Tuning a minibinder against ribonuclease VapC

The target was ribonuclease VapC from Streptosporangiaceae.

Target sequence: MTATLLDTGPLIAVVDRDDKHHASCVRLLEELEGPLLLPPTVLIEAGWTINRHMGPRVHAQFLDLVTEEFELVDLLSADVRRMAELVRAYRDARLDPADVSVVAIAERLDVTQIATLDRRDFTFIRPRHVPAFTLLPELLG

Starting binder: MRDDREADELQAELFDFMSEARRRARRNGPRGSDEESQRRLRRLQRRLRAFAEDWIFRFMLFILRRFARRHRFEIDRR

Modelled complex:
């Protein structure tokens, strides 16, 4: 079964019913049969947003539930070194740090599928392990 | 608030349901649910839907539906 790495956008969209992509992200993530891989950088970024906008009670509830269906993956020293290379190589793009971590982890784990609502960084970066990422949901409208 | 207590109760029921389903899968393999588990799933899903204007119940519903799909339960489509 194909693994999918999560970016922050789809994760927030699933928890926020008022997000314009809520329905499409819920459908996507419910229907994907492979593991949903959650980088710790993305977990923290999502947690920051939830805590700030919804408060610590909601943030704690999110943390209680998220690992039931999302598989937390490691961020290794080698990933951090690769992130530095990416940041230097793409300095003019001012890459989002979480996106850079997703790319590094994807390269290490040989993962080709990324769930994101902002395709820019993932289409701009040339990964080492495949010619291009498969970005989901396929149609962003 | 009343919704906070309901969220705590439903979260506990969700975790208990998932824990029991995992234990059964370890004993019986990855095959589908029994009738009792299927009825419990439907009841839990209905209760979560009743509060689904609140996002935490929607998130619990998402967790439940994805769990049910992976464990071969019958679920409503959306």
């Amino acid at each position: 079964m194909t693994a999918t790495l999560l970016d922050t956008g789809p994760l927030i969209a699933v928890v926020d019913r008022d997000d314009k992509h809520h329905a499409s992200c819920v459908r996507l993530l419910e229907e994907l049969e492979g593991p949903l891989l959650l980088p710790p950088t993305v977990l923290i970024e999502a947690g920051w947003t939830i805590n700030r906008h919804m408060g610590p009670r909601v943030h704690a509830q999110f943390l209680d539930l998220v690992t039931e269906e999302f598989e937390l993956v490691d961020l290794l020293s080698a990933d951090v070194r690769r992130m530095a290379e990416l940041v230097r190589a793409y300095r003019d793009a001012r890459l989002d740090p979480a996106d850079v971590s997703v790319v590094a982890i994807a390269e290490r784990l040989d993962v080709t599928q990324i769930a994101t609502l902002d395709r820019r960084d993932f289409t701009f970066i040339r990964p080492r392990h495949v010619p291009a990422f498969t970005l989901l949901p396929e149609l962003l409208g | 608030m009343r919704d906070d207590r309901e969220a705590d109760e439903l979260q506990a029921e969700l975790f208990d349901f998932m824990s029991e389903a995992r234990r059964r899968a370890r004993r019986n393999g990855p095959r589908g649910s029994d009738e009792e588990s299927q009825r419990r799933l439907r009841r839990l899903q209905r209760r979560l839907r009743a509060f689904a204007e609140d996002w935490i119940f929607r998130f619990m519903l998402f967790i439940l539906r994805r769990f049910a799909r992976r464990h071969r339960f019958e679920i409503d489509r959306r």

Every structure and binding outcome here was computed, and nothing was measured.

The first trial was I63→L + R69→K, both in the binder's third helix. I63 had rested against target E69, and R69 had hydrogen-bonded to the backbone of target E30. The pair was predicted to bind about as tightly as the parent sequence, meaning the best design so far, and was not kept. L63 touched target L65 and E69, while K69 bonded to the backbone of target E31. Similar side chains apparently did similar jobs.

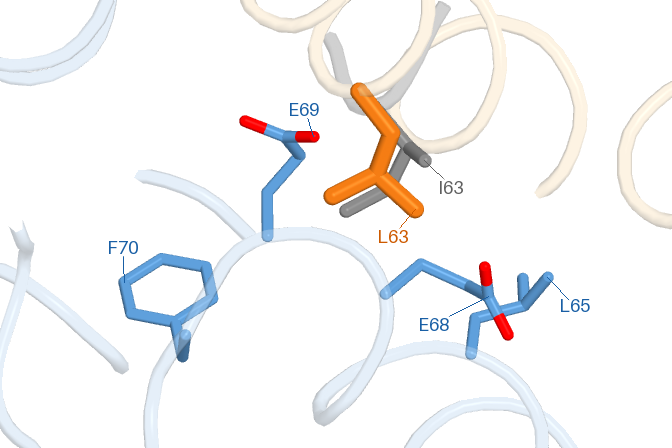
I63→L near target L65, E68, E69 and F70, with the old side chain in gray, the new one in orange and target residues in blue. Each close-up shows one of several predicted models, with close polar atoms joined by dashes; the discussion ignores those that don't recur across predictions.

Next came R65→A + R66→K. Binder R65 had formed a salt bridge with target E30. R66 had formed one with target E69 and hydrogen-bonded to the backbone of target L29, L32 and G34. With these mutations, predicted recognition of the target deteriorated. A65 still touched E30, but both salt bridges and the G34 bond disappeared. Lysine probably could not match the spread of hydrogen bonds from arginine's broad tip, though either mutation could have contributed.

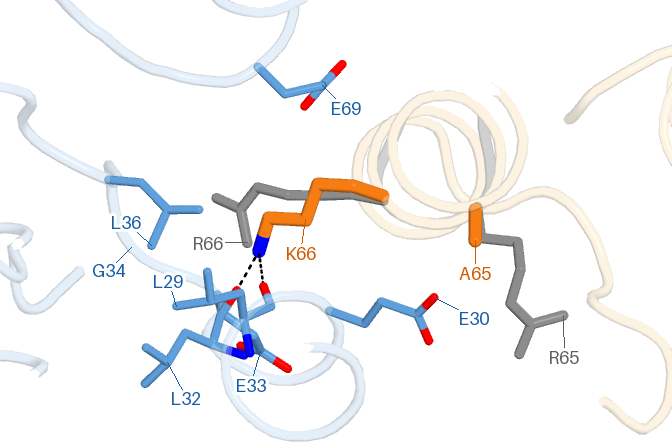
R65→A + R66→K beside target L29, E30, L32, G34 and E69.

W55→P + R65→Q replaced a tryptophan lying against target V15, M54 and V58, along with the arginine paired with target E30. Carrying both, the binder was expected to attach more firmly, and this became the parent sequence. P55 retained M54 and V58, binder I56 also reached V58, and Q65 hydrogen-bonded to E30. Proline often suits the start of a helix and may have steadied the third one, but its effect could not be separated from the glutamine's.

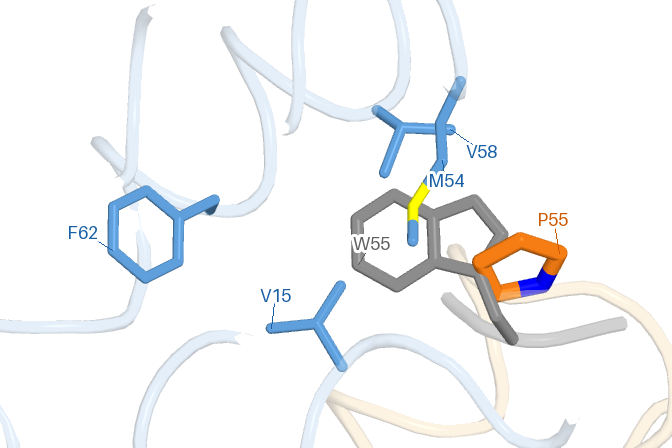
W55→P among target V15, M54, V58 and F62.

R66→H + R69→N changed two binder arginines that bonded to the target's backbone, R66 at L29, L32 and G34, and R69 at E30. Predicted affinity fell far below that of the parent sequence. H66 touched target L36 and hydrogen-bonded to target E69 but made none of the backbone bonds, and N69 only grazed E30. The shorter side chains probably could not reach the carbonyl oxygens there.

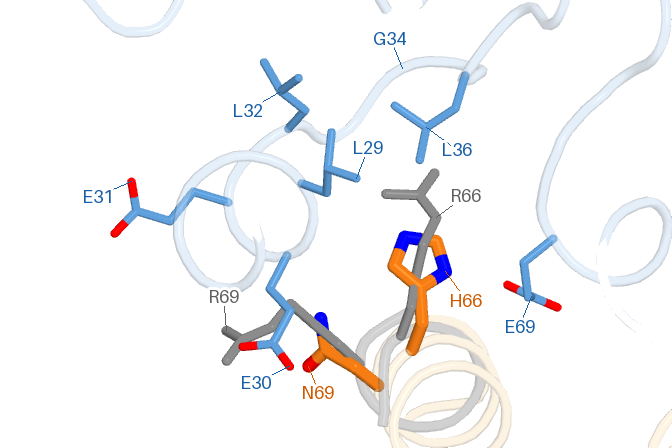
R66→H + R69→N near target L29, E30, L32, G34 and E69.

In I56→V + R66→D, the binder's isoleucine had contacted target R57, V58 and Q61, while its arginine had supplied those backbone bonds and the salt bridge to target E69. The pair likely made a far looser binder. No reliable bound arrangement emerged, so new contacts could not be read. Aspartate would plausibly be repelled by E69 and the carbonyls, although the smaller valine may also have mattered.

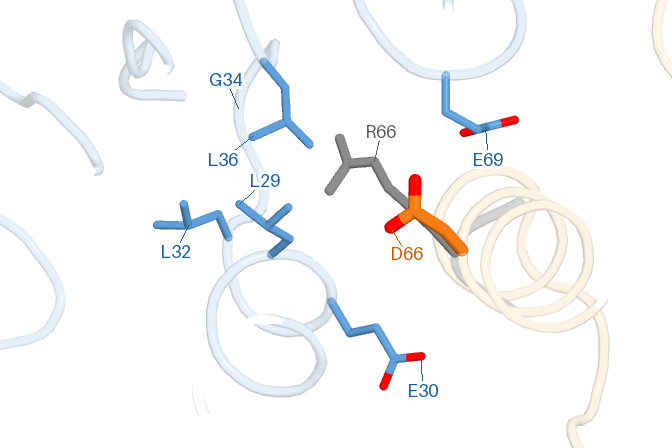
R66→D with target L29, L32, G34, L36 and E69.

The next trial was R22→N + P55→V. R22, in the binder's first helix, had a salt bridge to target E68, and P55 sat against target M54 and V58. Modelled recognition worsened. N22 had no lasting contact, while V55 touched target V15 and V58. New hydrogen bonds formed elsewhere, but apparently did not make up for losing the charge pair, the proline or both.

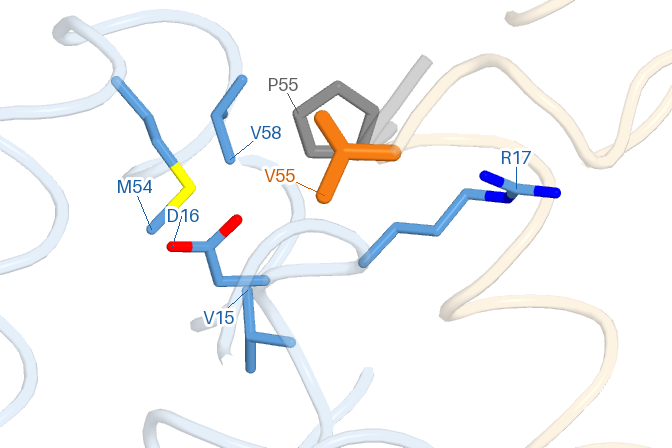
P55→V near target V15, R17, M54 and V58.

F15→A + R69→Q altered a binder ring that lay on target L65 and E68, and the arginine bonded to the backbone of target E30. This binder was predicted to attach less firmly. A15 lost steady contact, and Q69 merely brushed E30. Alanine was probably too small to cover the surface left by the ring, though the lost backbone bond could also have counted.

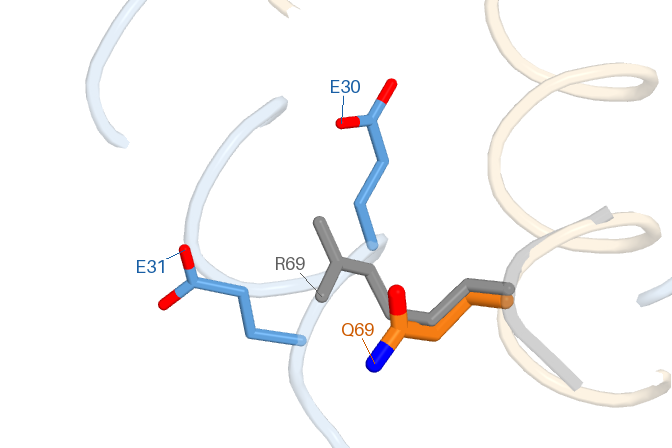
R69→Q beside target E30 and E31.

F62→R + R69→K came next. Binder F62 had nestled among target V14, L29, E30 and F70, and R69 had bonded to the backbone of E30. Computed affinity dropped sharply, and the binder could not be placed with confidence. Since K69 had been tolerated in the first trial, the likelier cause was putting a charge into a largely hydrophobic pocket.

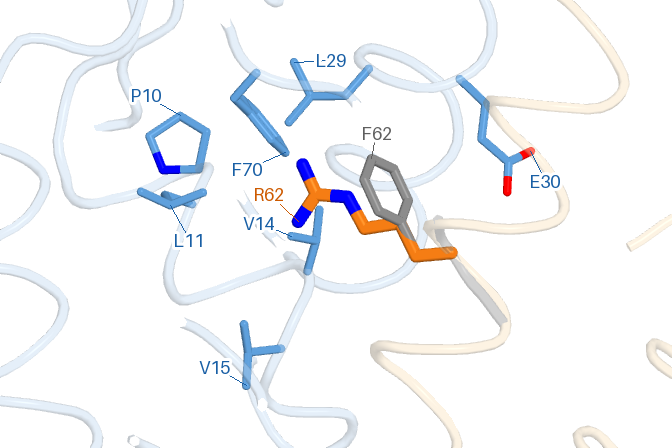
F62→R, laid onto the earlier design's pose, among target V14, V15, L29, E30 and F70.

D4→P + F59→Y touched both contacting helices. Binder D4 had a salt bridge to target R57, and F59 sat among target V14, V15, F62, L65 and V66. The result was likely a looser binder. P4 barely reached R57. Y59 hydrogen-bonded to the backbone of target F62 but lost V14 and V66. The hydroxyl may have shifted the ring within its oily pocket, and the missing salt bridge offered another explanation.

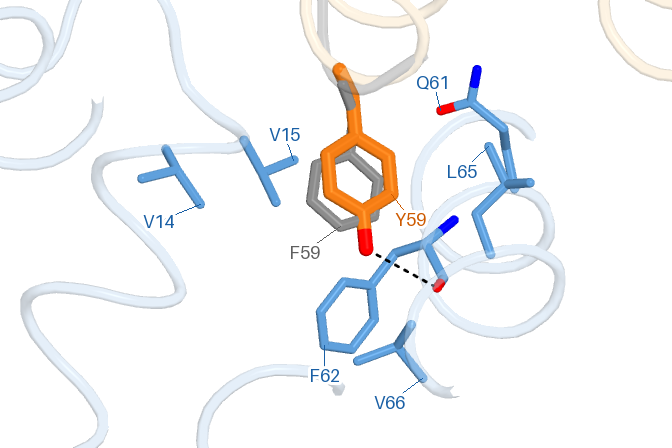
F59→Y among target V14, V15, Q61, F62, L65 and V66.

For R58→N + R69→S, binder R58 had leaned on target R17 and H22, close to R17's like charge, while R69 had bonded to the backbone of target E30. Predicted recognition continued essentially unaltered, so the parent sequence stayed. N58 hydrogen-bonded to the backbone of target V14 and V15, and S69 hardly touched E30. A gain at one position may have offset a loss at the other, or R69 may simply have mattered little.

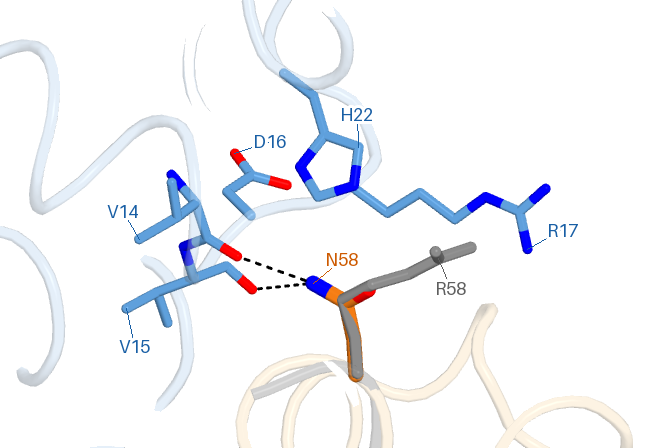
R58→N near target V14, V15, R17 and H22.

M1→S + R58→T paired the binder's first residue, which had no steady contact, with the arginine beside target R17 and H22. With both, the binder was expected to hold on more firmly, and it became the parent sequence. S1 also stayed clear of the target, while T58 rested against R17. Removing the repulsion between two positive charges was the likeliest benefit, though the threonine was not tested alone.

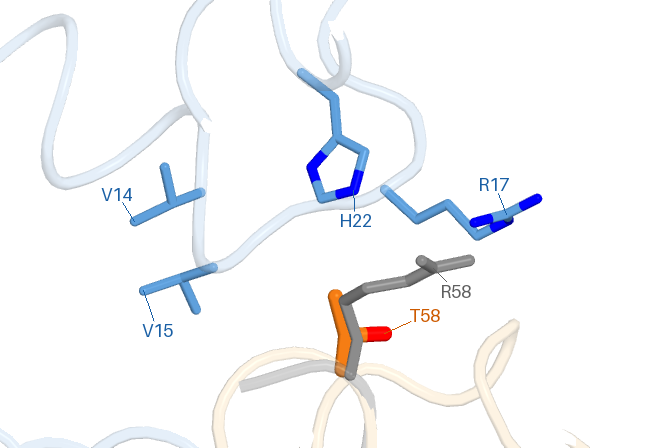
R58→T near target V14, V15, R17 and H22.

Q11→R + F15→M changed the binder's first helix, where Q11 had hydrogen-bonded to target D64 and F15 had covered target L65 and E68. Predicted affinity improved, and both mutations were carried forward. R11 formed a salt bridge with D64, hydrogen-bonded to target Q61 and lay against L65. M15 kept the E68 contact. Elsewhere, binder L14 reached L65 and binder D54 paired with target R57. Arginine's length and charge seemed to suit this acidic patch, while methionine, unlike the earlier alanine, was long enough to stay in touch.

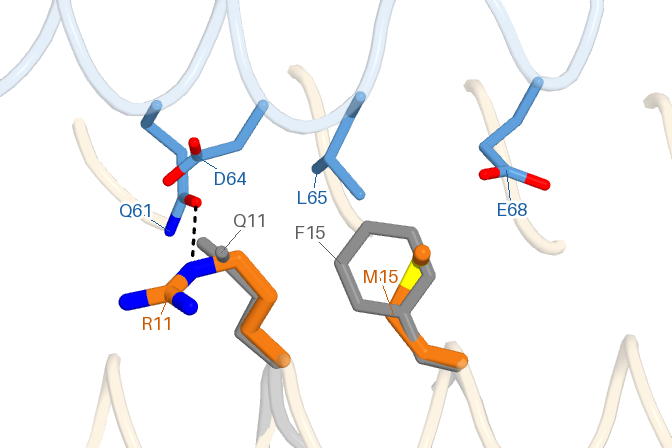
Q11→R + F15→M along target Q61, D64, L65 and E68.

In M18→F + R72→G, binder M18 had rested on target E68, and R72, in a loop, had only skimmed target E33. The pair likely left binding neither tighter nor looser, and was not kept. F18 touched the same glutamate and G72 had no steady contact. The ring seemed to offer little beyond methionine, and the loop arginine had little to lose.

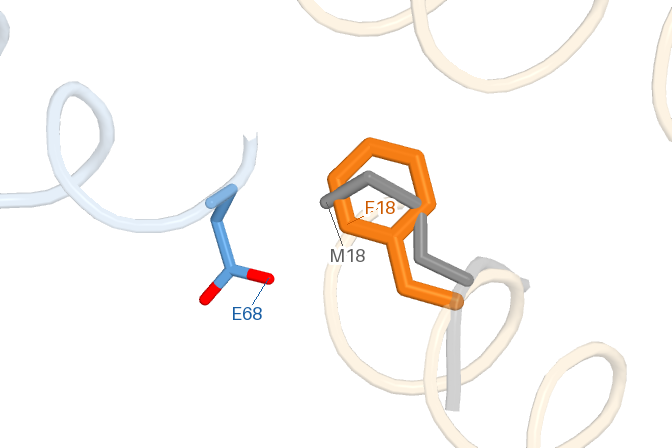
M18→F beside target E68.

D4→L + F67→M replaced the binder aspartate paired with target R57 and a ring lying against target E69. Recognition was predicted to deteriorate. L4 still touched R57 but could not form a salt bridge, and M67 scarcely met E69. Either the lost charge or the thinner packing could have been responsible.

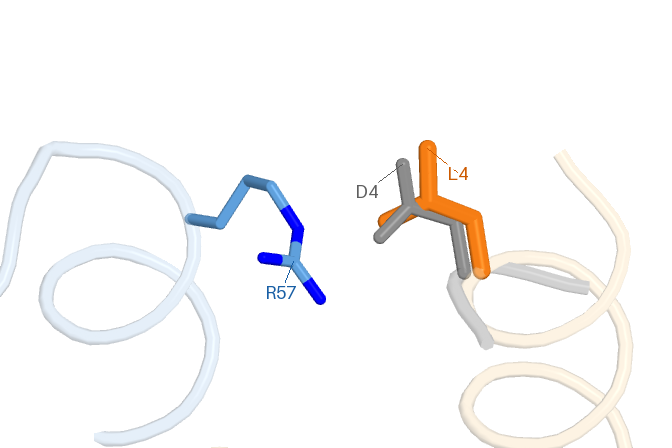
D4→L beside target R57.

A7→V + R22→K followed. Binder A7 had only grazed target Q61, while R22 had held target E68 through both a salt bridge and a backbone hydrogen bond. The modelled binder attached less firmly. V7 made just glancing contact with target R57 and Q61, and K22 kept the salt bridge without the backbone bond. Together with the earlier asparagine, this suggested that position 22 benefited from arginine's shape as well as its charge.

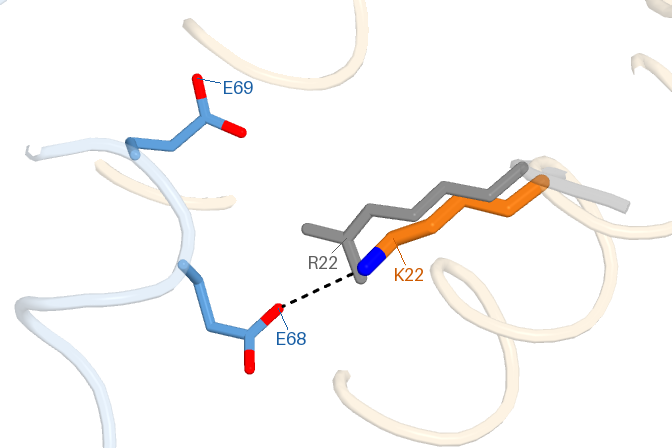
R22→K near target E68 and E69.

With L14→F + E53→L, binder L14 had sat on target L65, and E53, in a loop, had no steady partner. Computed affinity was greatly diminished. F14 still met L65 and L53 brushed target R17, but binder D4 lost its salt bridge to target R57, and binder R11 no longer lay against target D64 and L65. The larger ring may have displaced the first helix, though the contacts did not clearly explain so large a drop.

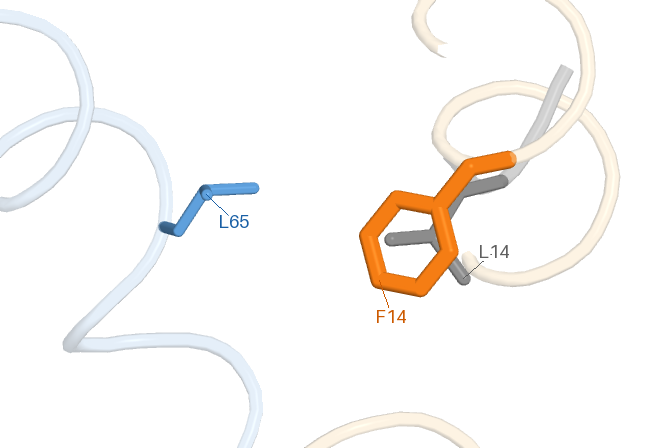
L14→F against target L65.

D4→M + M18→Q changed the binder's salt-bridge partner for target R57 and the methionine resting on target E68. These mutations likely made a looser binder. M4 touched R57 without pairing charges, and Q18 barely reached target E68 and E69. Binder D54 also lost its bridge to R57. Every replacement of D4 had now accompanied weaker predicted binding, pointing to its charge, although each came with a second mutation.

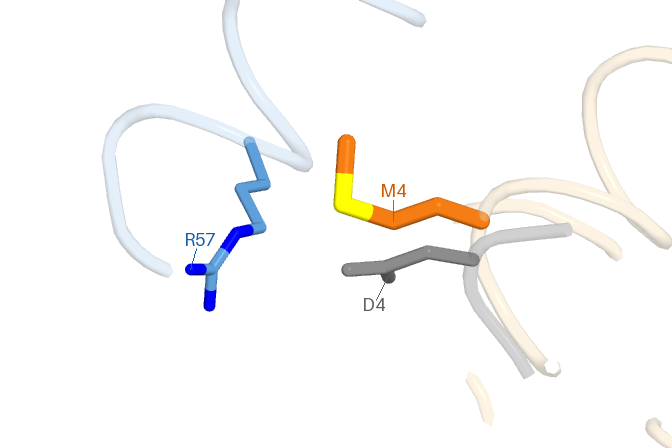
D4→M beside target R57.

The best design overall carried M1→S + Q11→R + F15→M + W55→P + R58→T + R65→Q. It had a confidently modelled interface and was predicted to bind far better than the starting binder.

Final binder: SRDDREADELRAELMDFMSEARRRARRNGPRGSDEESQRRLRRLQRRLRAFAEDPIFTFMLFILQRFARRHRFEIDRR

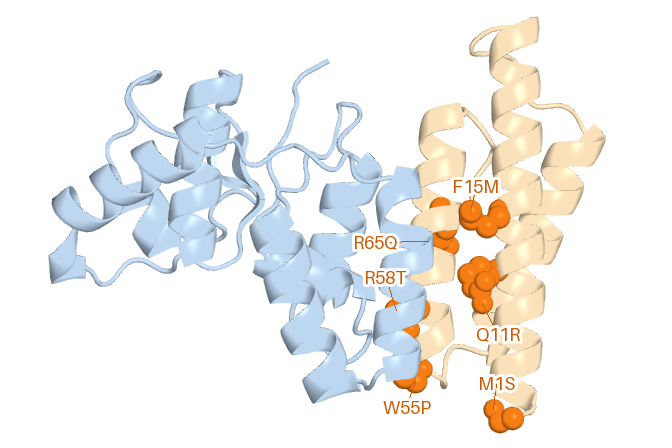
The final complex, with the target in pale blue, the binder in pale orange and side chains that differ from the start as orange spheres.

For this target, the predictions favored a hydrophobic center flanked by matched charges, with the caveat that mutations were always tried in pairs. Phenylalanines at binder positions 59 and 62 filled the surface formed by target V14, V15, L29, F62, L65, V66 and F70. Binder L14, M60 and I63 added cover over target L65. Around that center, the predictions favored arginine at binder position 66 for the target's L29, L32 and G34 backbone and its E69, at 22 for target E68, and at 11 for target D64. Aspartate suited position 4, opposite target R57.

The favored design also had proline at binder position 55, a small neutral residue at 58 beside target R17, a hydrogen-bonding glutamine at 65, and sizeable nonpolar side chains at 15 and 18. Binder positions 69 and 72 appeared more forgiving. The predictions argued against polar or charged groups in the two phenylalanine pockets, shorter or acidic residues at 66, a positive charge next to target R17 and, more tentatively, extra bulk at binder position 14.